Substitutions in a minibinder directed at ribosomal protein uS8

The target is uS8, a protein of the small ribosomal subunit, from a bacterium of the candidate division Zixibacteria.

Target sequence: MTDPIADLLTRLRNAYKAHKVAVDVPASGIKREIVRILQEKKYVKDHTELPDHKQGLLRVYLLYSAGDVPVLKGIQRVSRPGLRRYLDAEAVRQSTFNQRGMTVVSTSSGVMSNFDAAQRGVGGEVLLRCW

Starting binder, 64 residues: SIEEQFEKQMREAFEDFMEELREILKEGGSLEDMLNALSNFMFLASGIMIMFMKAKKKEAEAQQ

Predicted complex (target, then binder):
């Protein structure tokens, strides 16, 4: 597995396509932070961590609106190993004005949404976007 | 150079956007999908432009 963030995103997309209640992914620090932001911003319902014989599992409970429609319409990797996407604090703040959906930014102060990064005056690597 | 880095970042952002549009069209995607792709490109492009203009301003000030 060469891109664990991309793996998380693919598992989320597949689980929503199959209309699952939840999806399990191998846990890691960065995946926990991403899922925390998704839950906080109401793109997923909830999450919990389950022990296994390895690094643990992160169970993500999916969120659906009326008529069983996924709340998360899409999710996509932005920065990738072959093409890193960095924006400084000013660029994040000024670019956020017209953002549809959300991006997740890895900053020196932690992983947060582009809206939170703009408010805190920090920049970083743009990991993914969702809508 | 600053100009070369700007052009590279913008070109790659635009090509990623075009590839996303092609995938949306091949899979019968919606207008909402296209508008979301455009929104992502606009976020990245504007960020790259802001950083470029900031770097050019610093370069001009250092030469004066």
């Amino acid at each position: 597995m060469t891109d664990p963030i991309a793996d998380l995103l693919t598992r989320l997309r597949n689980a929503y396509k199959a209309h699952k209640v939840a999806v399990d992914v191998p846990a890691s620090g960065i995946k926990r932070e991403i899922v925390r932001i998704l839950q906080e911003k109401k793109y997923v319902k909830d999450h919990t961590e389950l022990p296994d014989h390895k690094q643990g599992l992160l169970r993500v409970y999916l969120l659906y609106s009326a008529g069983d429609v996924p709340v998360l319409k899409g999710i996509q990797r932005v920065s990738r190993p072959g093409l890193r996407r960095y924006l400084d604090a000013e660029a994040v703040r000024q670019s956020t004005f017209n953002q549809r959906g959300m991006t997740v930014v890895s900053t020196s102060s932690g992983v947060m949404s582009n809206f939170d990064a703009a408010q805190r005056g920090v920049g970083g690597e743009v990991l993914l976007r969702c809508w | 150079s600053i100009e070369e880095q700007f052009e590279k970042q913008m070109r790659e952002a635009f090509e990623d956007f075009m590839e996303e549009l092609r995938e949306i069209l091949k899979e019968g995607g919606s207008l909402e999908d296209m508008l979301n792709a455009l929104s992502n490109f606009m976020f990245l492009a504007s960020g790259i432009m802001i950083m470029f203009m900031k770097a050019k301003k610093k370069e001009a000030e250092a030469q004066q």

The site on the target combines strand residues (including Q76, R85, L87, V126, R129 and W131), helical residues (including E90, A91, Q94 and S95) and loop residues (including V78, R80, D88, Q99 and R100). All structures and binding changes here are computed, and none is measured.

Each variant is made from the best design so far, called the incumbent, and compared with it. Substitutions always refer to the binder. The first incumbent is the starting design, which the model cannot place on the target with confidence.

1. The predicted binding outcome for S39D with L44N, taking the incumbent as the point of comparison, is a loss. Both positions lie in the binder's second helix, which gains a negative charge and trades a leucine for a polar amide. Neither design docks reliably, so contacts cannot explain the difference. The starting design stays.

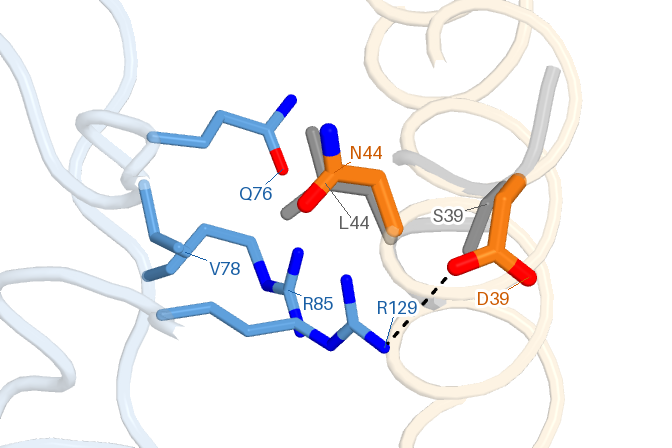
Binder substitutions L44N and S39D near target Q76, V78, R85 and R129, with the old binder laid onto the new pose (old side chains gray, new ones orange, target residues blue). In every panel, a dashed line is a polar contact in that particular model; the text follows the consensus of the predictions, so the two can differ.

2. Carrying S39D and I50Y, the binder is predicted to bind worse than the incumbent. The same aspartate now accompanies a bulky aromatic ring farther along the second helix, and the placement remains uncertain. S39D is common to both losses but is not tested alone, so it cannot be blamed. The pair is dropped.

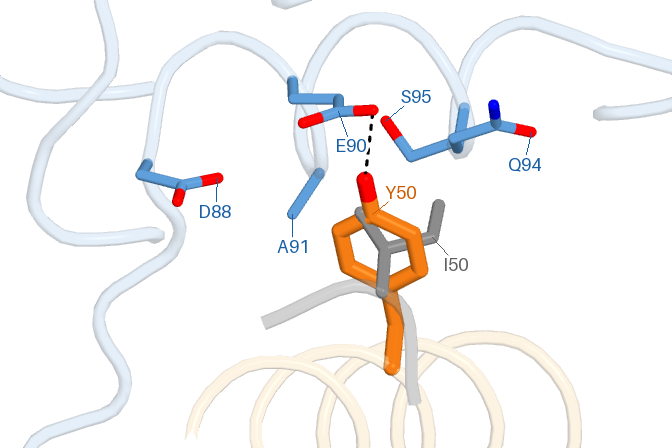
Binder I50Y with target D88, E90, A91, Q94 and S95.

3. The model suggests that E12K with N36S leaves affinity for the target lower than before. The first reverses a charge in the binder's first helix, and the second shortens a polar side chain in its second helix. No dependable pose emerges to show which matters, and neither is kept.

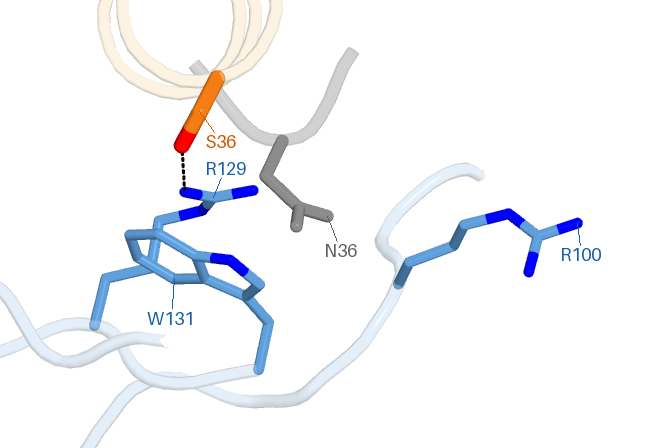
Binder N36S with target R100, R129 and W131.

4. For the binder carrying L35I and G47Y, the modelled association is disfavored relative to the incumbent. The second helix receives a β-branched isomer of leucine and a large ring where glycine had no side chain. With the docking unresolved, the cause is unknown, and both are discarded.

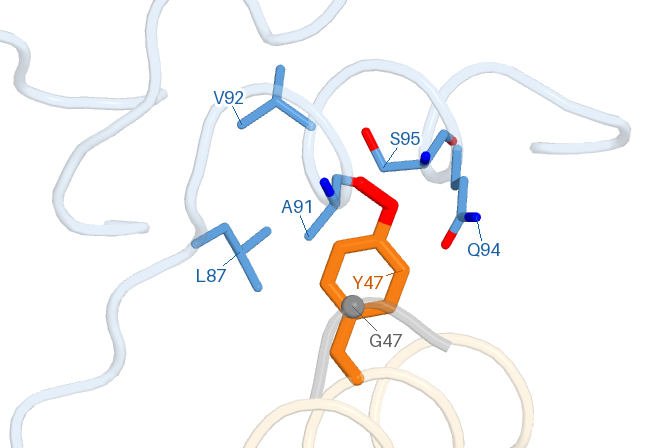
Binder G47Y with target L87, A91, V92, Q94 and S95.

5. Next to the incumbent, the A37W variant is expected to bind about equally well. Tryptophan adds a broad aromatic surface to the second helix, yet the binder still finds no settled position on the target. A37 is retained.

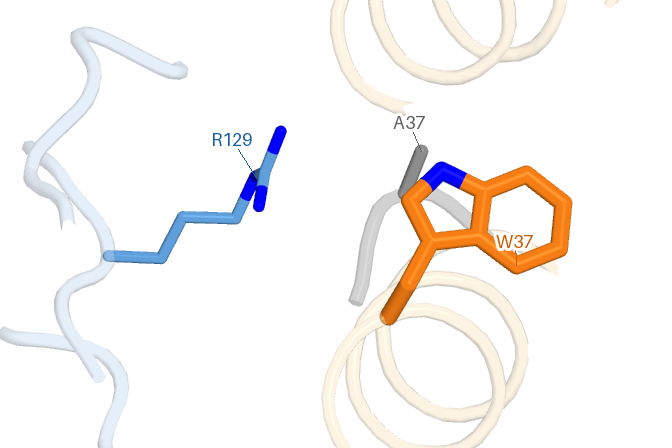
Binder A37W with target R129.

6. By the model's reckoning, the variant with A13Y and F43Q is a weaker binder than the incumbent. The first helix gains an aromatic ring while the second gives one up for an amide. No trustworthy contacts exist before or after to account for this, and the pair is set aside.

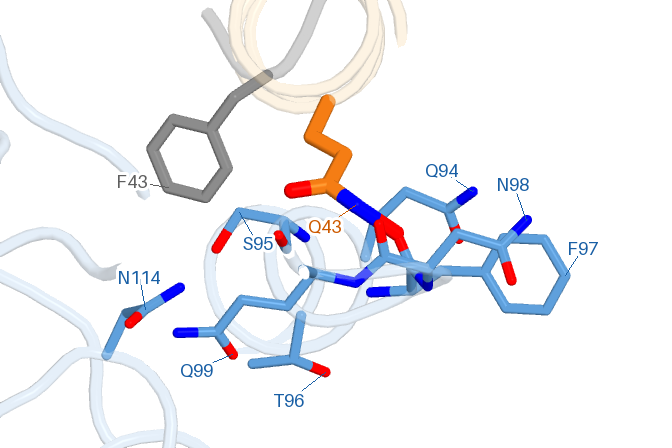
Binder F43Q with target Q94, S95, T96, F97, N98, Q99 and N114.

7. For E12D with L35Y, the computed outcome against the incumbent is a loss of binding. Position 12 in the first helix keeps its charge on a shorter side chain, and position 35 in the second becomes aromatic. The pose is again too uncertain to interpret, and the starting design stands.

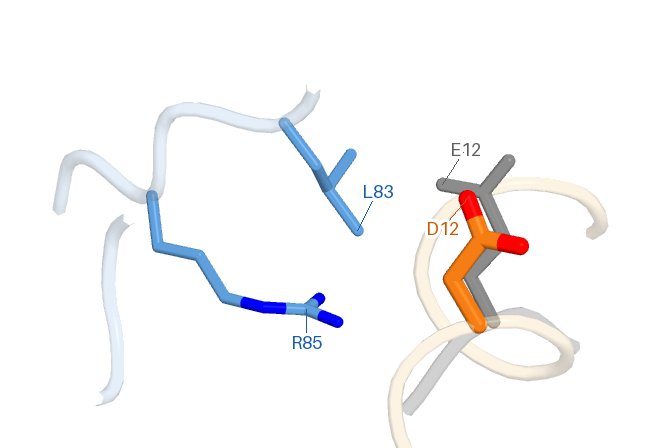
Binder E12D with target L83 and R85.

8. With D16V and E20L, the binder is modelled as binding less well than the incumbent. Two acidic residues, a turn apart in the first helix, become hydrophobic. Removing negative charge could be costly against an arginine-rich site, though there is no reliable pose to confirm this. Both acids are retained.

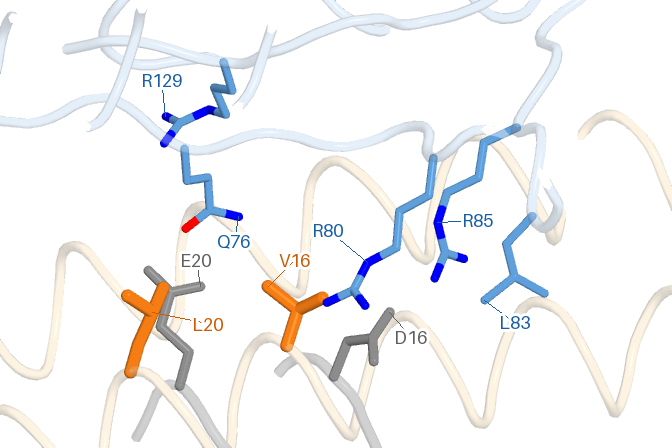
Binder D16V and E20L with target Q76, R80, L83, R85 and R129.

9. The model suggests that N40T with S46T leaves affinity higher than before. For the first time the binder takes up a well-defined position. Its T40 rests against target Q76 and R129 and hydrogen-bonds to both, while its T46 lies against target S95. Threonine offers a hydroxyl and a methyl group on a compact side chain, which plausibly suits these polar surroundings. The two second-helix substitutions share the credit, and the variant becomes the incumbent.

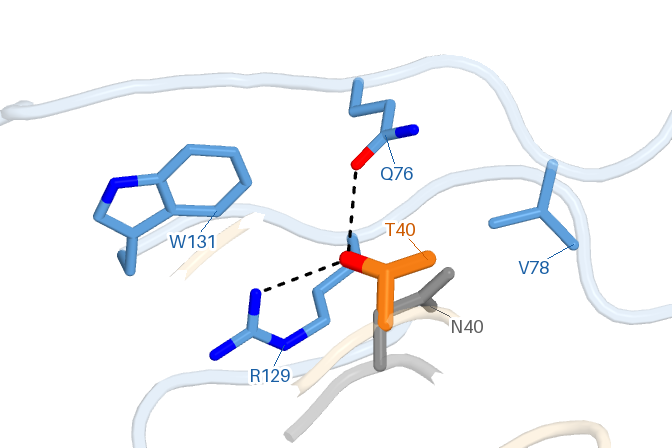
Binder N40T with target Q76, V78, R129 and W131.

10. For the binder carrying F43W, predicted association is strongly disfavored relative to the incumbent. Binder F43, in the middle of the second helix, nestles among target L87, S95, Q99, T103, N114 and V126, and its backbone hydrogen-bonds to target S95. With tryptophan, the defined pose disappears. The likely reading is that this pocket fits a phenyl ring closely, so that being aromatic is not enough. F43 stays.

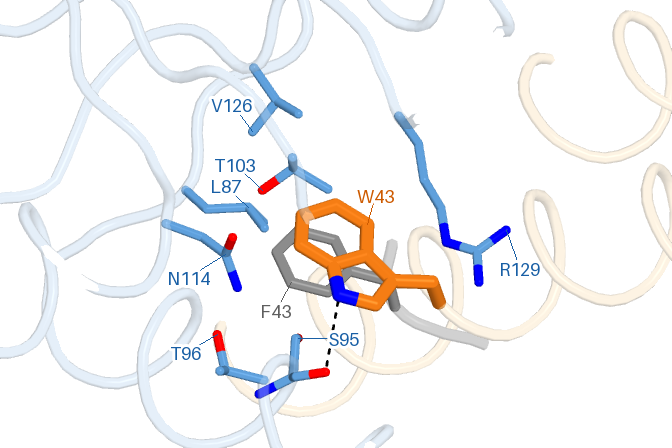
Binder F43W with target L87, S95, T96, T103, N114, V126 and R129.

11. Next to the incumbent, the L44Q variant is predicted to bind far worse. Binder L44, beside F43, lies against target V78 and R85, and with glutamine the binder can no longer be placed reliably. Valine and the aliphatic stem of arginine probably call for a nonpolar partner, a reading consistent with L44N in variant 1. L44 is kept.

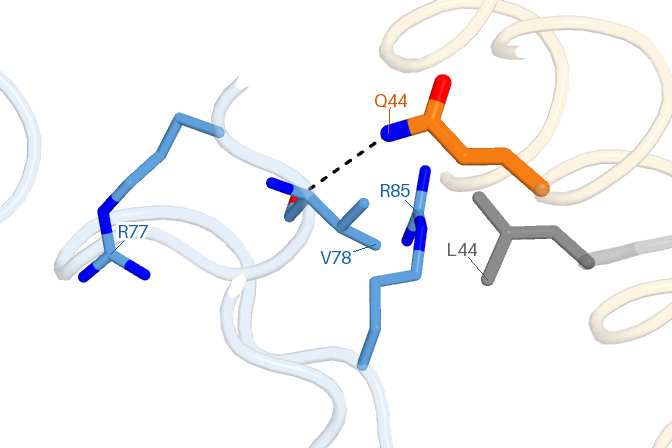
Binder L44Q with target R77, V78 and R85.

12. By the model's reckoning, the variant with I50V and K57R is a stronger binder than the incumbent. Binder V50 meets target E90, A91 and Q94, as isoleucine did, and binder T46 now reaches target Q94 as well. Position 57, near the end of the second helix, makes no persistent contact as lysine or arginine. The smaller valine may let the helix sit closer, but its effect is not isolated. Both substitutions are carried forward.

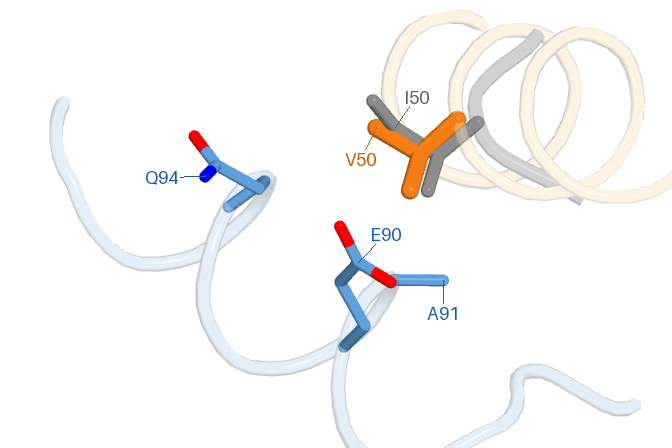
Binder I50V with target E90, A91 and Q94.

13. The predicted binding outcome for S39M, set against the incumbent, is a gain. Binder S39 only grazes target R129, whereas methionine lies along both R100 and R129 of the target. Binder N36 also gains a hydrogen bond to target R129. A long, flexible, nonpolar side chain seems to suit the stems of these arginines. The short, charged aspartate of variants 1 and 2 could not offer that surface, though it was tried in a different background. S39M joins the incumbent.

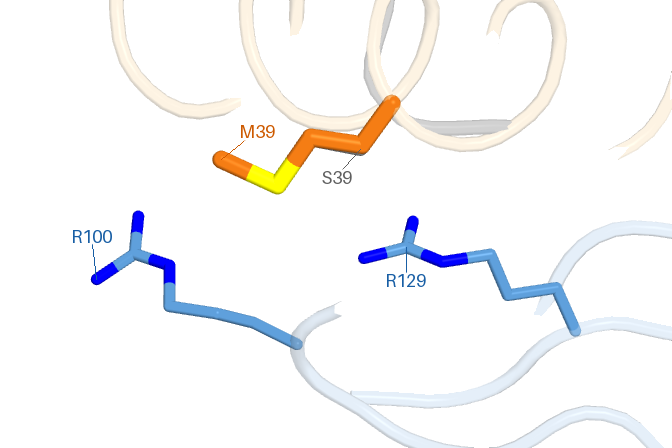
Binder S39M with target R100 and R129.

14. Carrying F43R and L44Y, the binder is expected to bind far worse than the incumbent. The contacts of binder F43 with its pocket and of binder L44 with target R85 give way to an indeterminate pose. Arginine would bring charge into a partly hydrophobic pocket, and tyrosine may be too bulky next door. Either could be responsible, and neither is adopted.

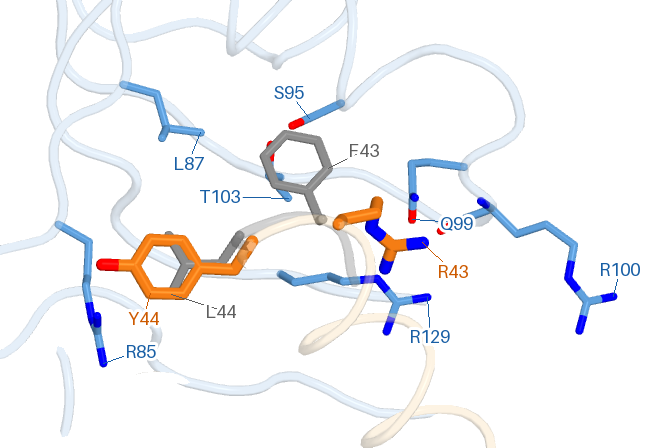
Binder F43R and L44Y with target R85, L87, S95, Q99, R100, T103 and R129, the variant laid onto the earlier design's pose.

15. The model suggests that N36W with G47L leaves affinity much lower than before. In the incumbent, binder N36 hydrogen-bonds to target R129 through side chain and backbone and touches target W131. Binder G47 comes close enough to target S95 for a backbone hydrogen bond. The variant has no stable placement. Tryptophan lacks the amide oxygen that can accept a bond from arginine, and leucine may crowd the approach to the target, as tyrosine might have in variant 4. The effects cannot be separated, and both are discarded.

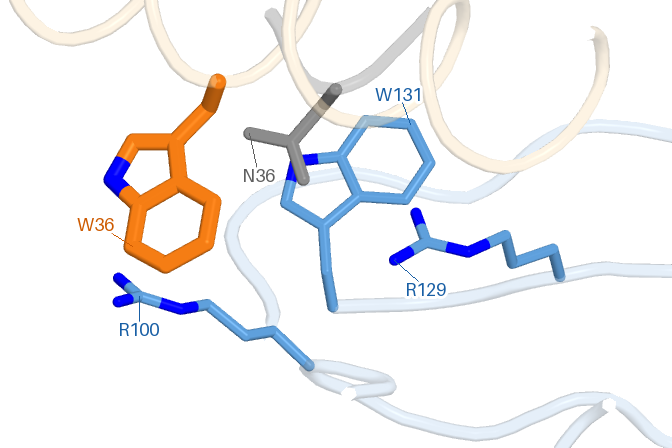
Binder N36W with target R100, R129 and W131.

16. For the binder carrying D16E and L44M, the computed association is on par with the incumbent. Binder D16 forms salt bridges with target R80 and R85, while glutamate keeps the bridge to R80 and touches target L83. Binder E12 loses its backbone hydrogen bond to target R85. Meanwhile, binder M44 extends leucine's contact with target R85 to V78, L87 and V126. Added nonpolar contact may offset the lost polar bonds, but the incumbent is unchanged.

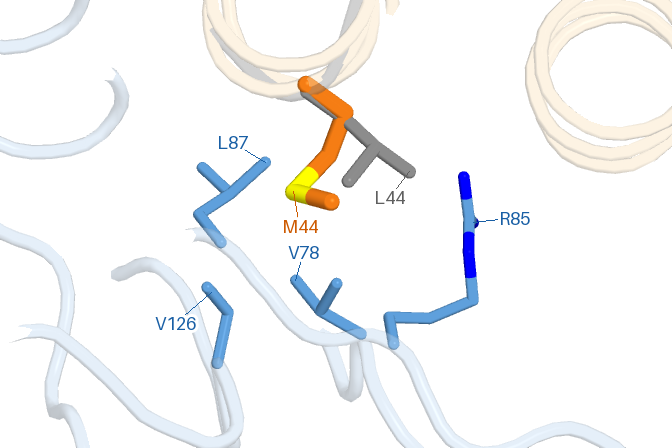
Binder L44M with target V78, R85, L87 and V126.

17. Next to the incumbent, the variant with A13D and F43T is predicted to bind far worse. Binder A13, in the first helix, only brushes target R85, whereas binder F43 fills its pocket, and the variant loses the defined pose. Threonine probably leaves much of the pocket empty, although the aspartate may also contribute. Neither is kept.

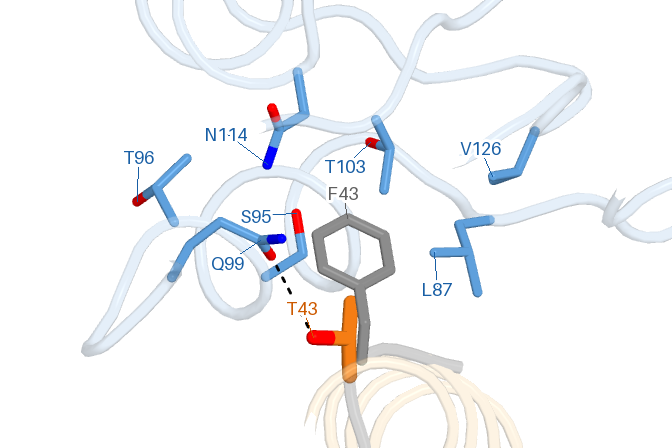
Binder F43T with target L87, S95, T96, Q99, T103, N114 and V126.

18. By the model's reckoning, the N36Q variant is about as good a binder as the incumbent. Glutamine reproduces asparagine's hydrogen bonds to target R129 and its contact with target W131. The amide appears to matter more than the exact length, and both serine and tryptophan, tried here in paired substitutions, lack it. N36 remains.

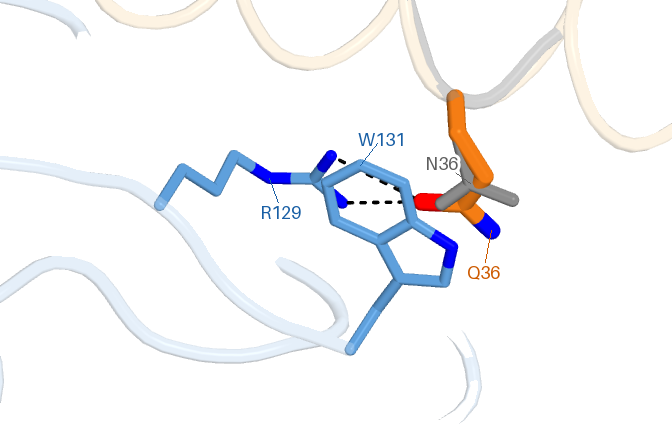
Binder N36Q with target R129 and W131.

19. With the incumbent as the point of comparison, the predicted binding outcome for E3D with M42K is a gain. Position 3, at the start of the first helix, has no lasting target contact in either form. Binder M42 has none either, and lysine makes only glancing contact with target F97 and Q99. A charged side chain may suit this edge of the interface, but the contacts do little to explain the result. Both substitutions are kept.

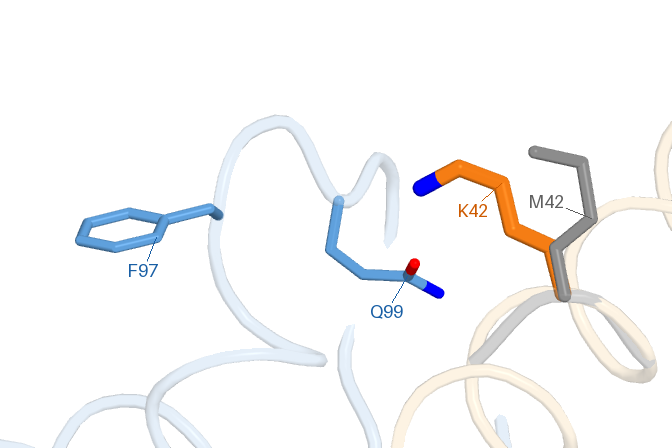
Binder M42K with target F97 and Q99.

Variant 19 is the best design overall. It carries E3D, S39M, N40T, M42K, S46T, I50V and K57R, has a confidently modelled interface, and is predicted to bind far better than the starting design.

Final binder: SIDEQFEKQMREAFEDFMEELREILKEGGSLEDMLNALMTFKFLATGIMVMFMKAKRKEAEAQQ

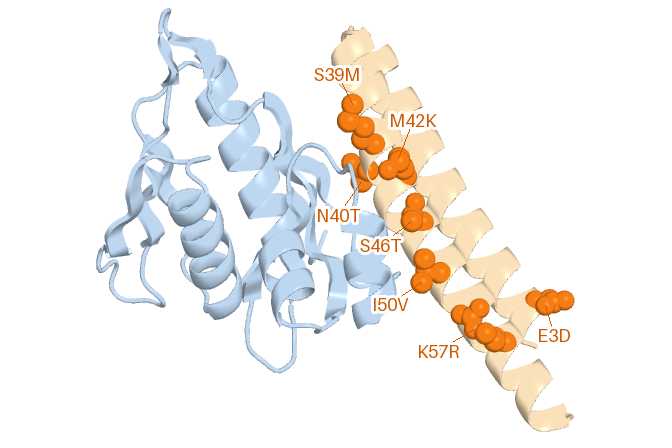
The whole final complex, with the target pale blue, the binder pale orange and side chains that differ from the start shown as orange spheres.

The predictions favor a binder whose second helix carries most of the interface. At its center they favor phenylalanine at binder position 43, in the pocket that includes target L87, T103 and V126. Beside it they favor an aliphatic residue at 44 against target R85, with methionine tolerated in the one pairing tried. Around target R129, the preferred binder residues are an amide at 36, methionine at 39 and threonine at 40, which also bonds to target Q76.

Along the target's helical stretch from E90 to S95, the favored design presents compact side chains, with T46, G47 and V50. Binder M51 adds contact with target L87, D88 and A91, and binder K54 pairs with target D88, though neither was varied. The first helix contributes acidic residues: binder D16 bridges to target R80 and R85, binder E12 meets target L83 and R85, and binder E20 lies against target Q76.

The clearest changes to avoid, on these predictions, are tryptophan at binder position 43 and glutamine at 44. Paired substitutions argue more tentatively against other replacements for F43, bulk at 36 or 47, aspartate at 39, and removal of the first helix's acidic contacts.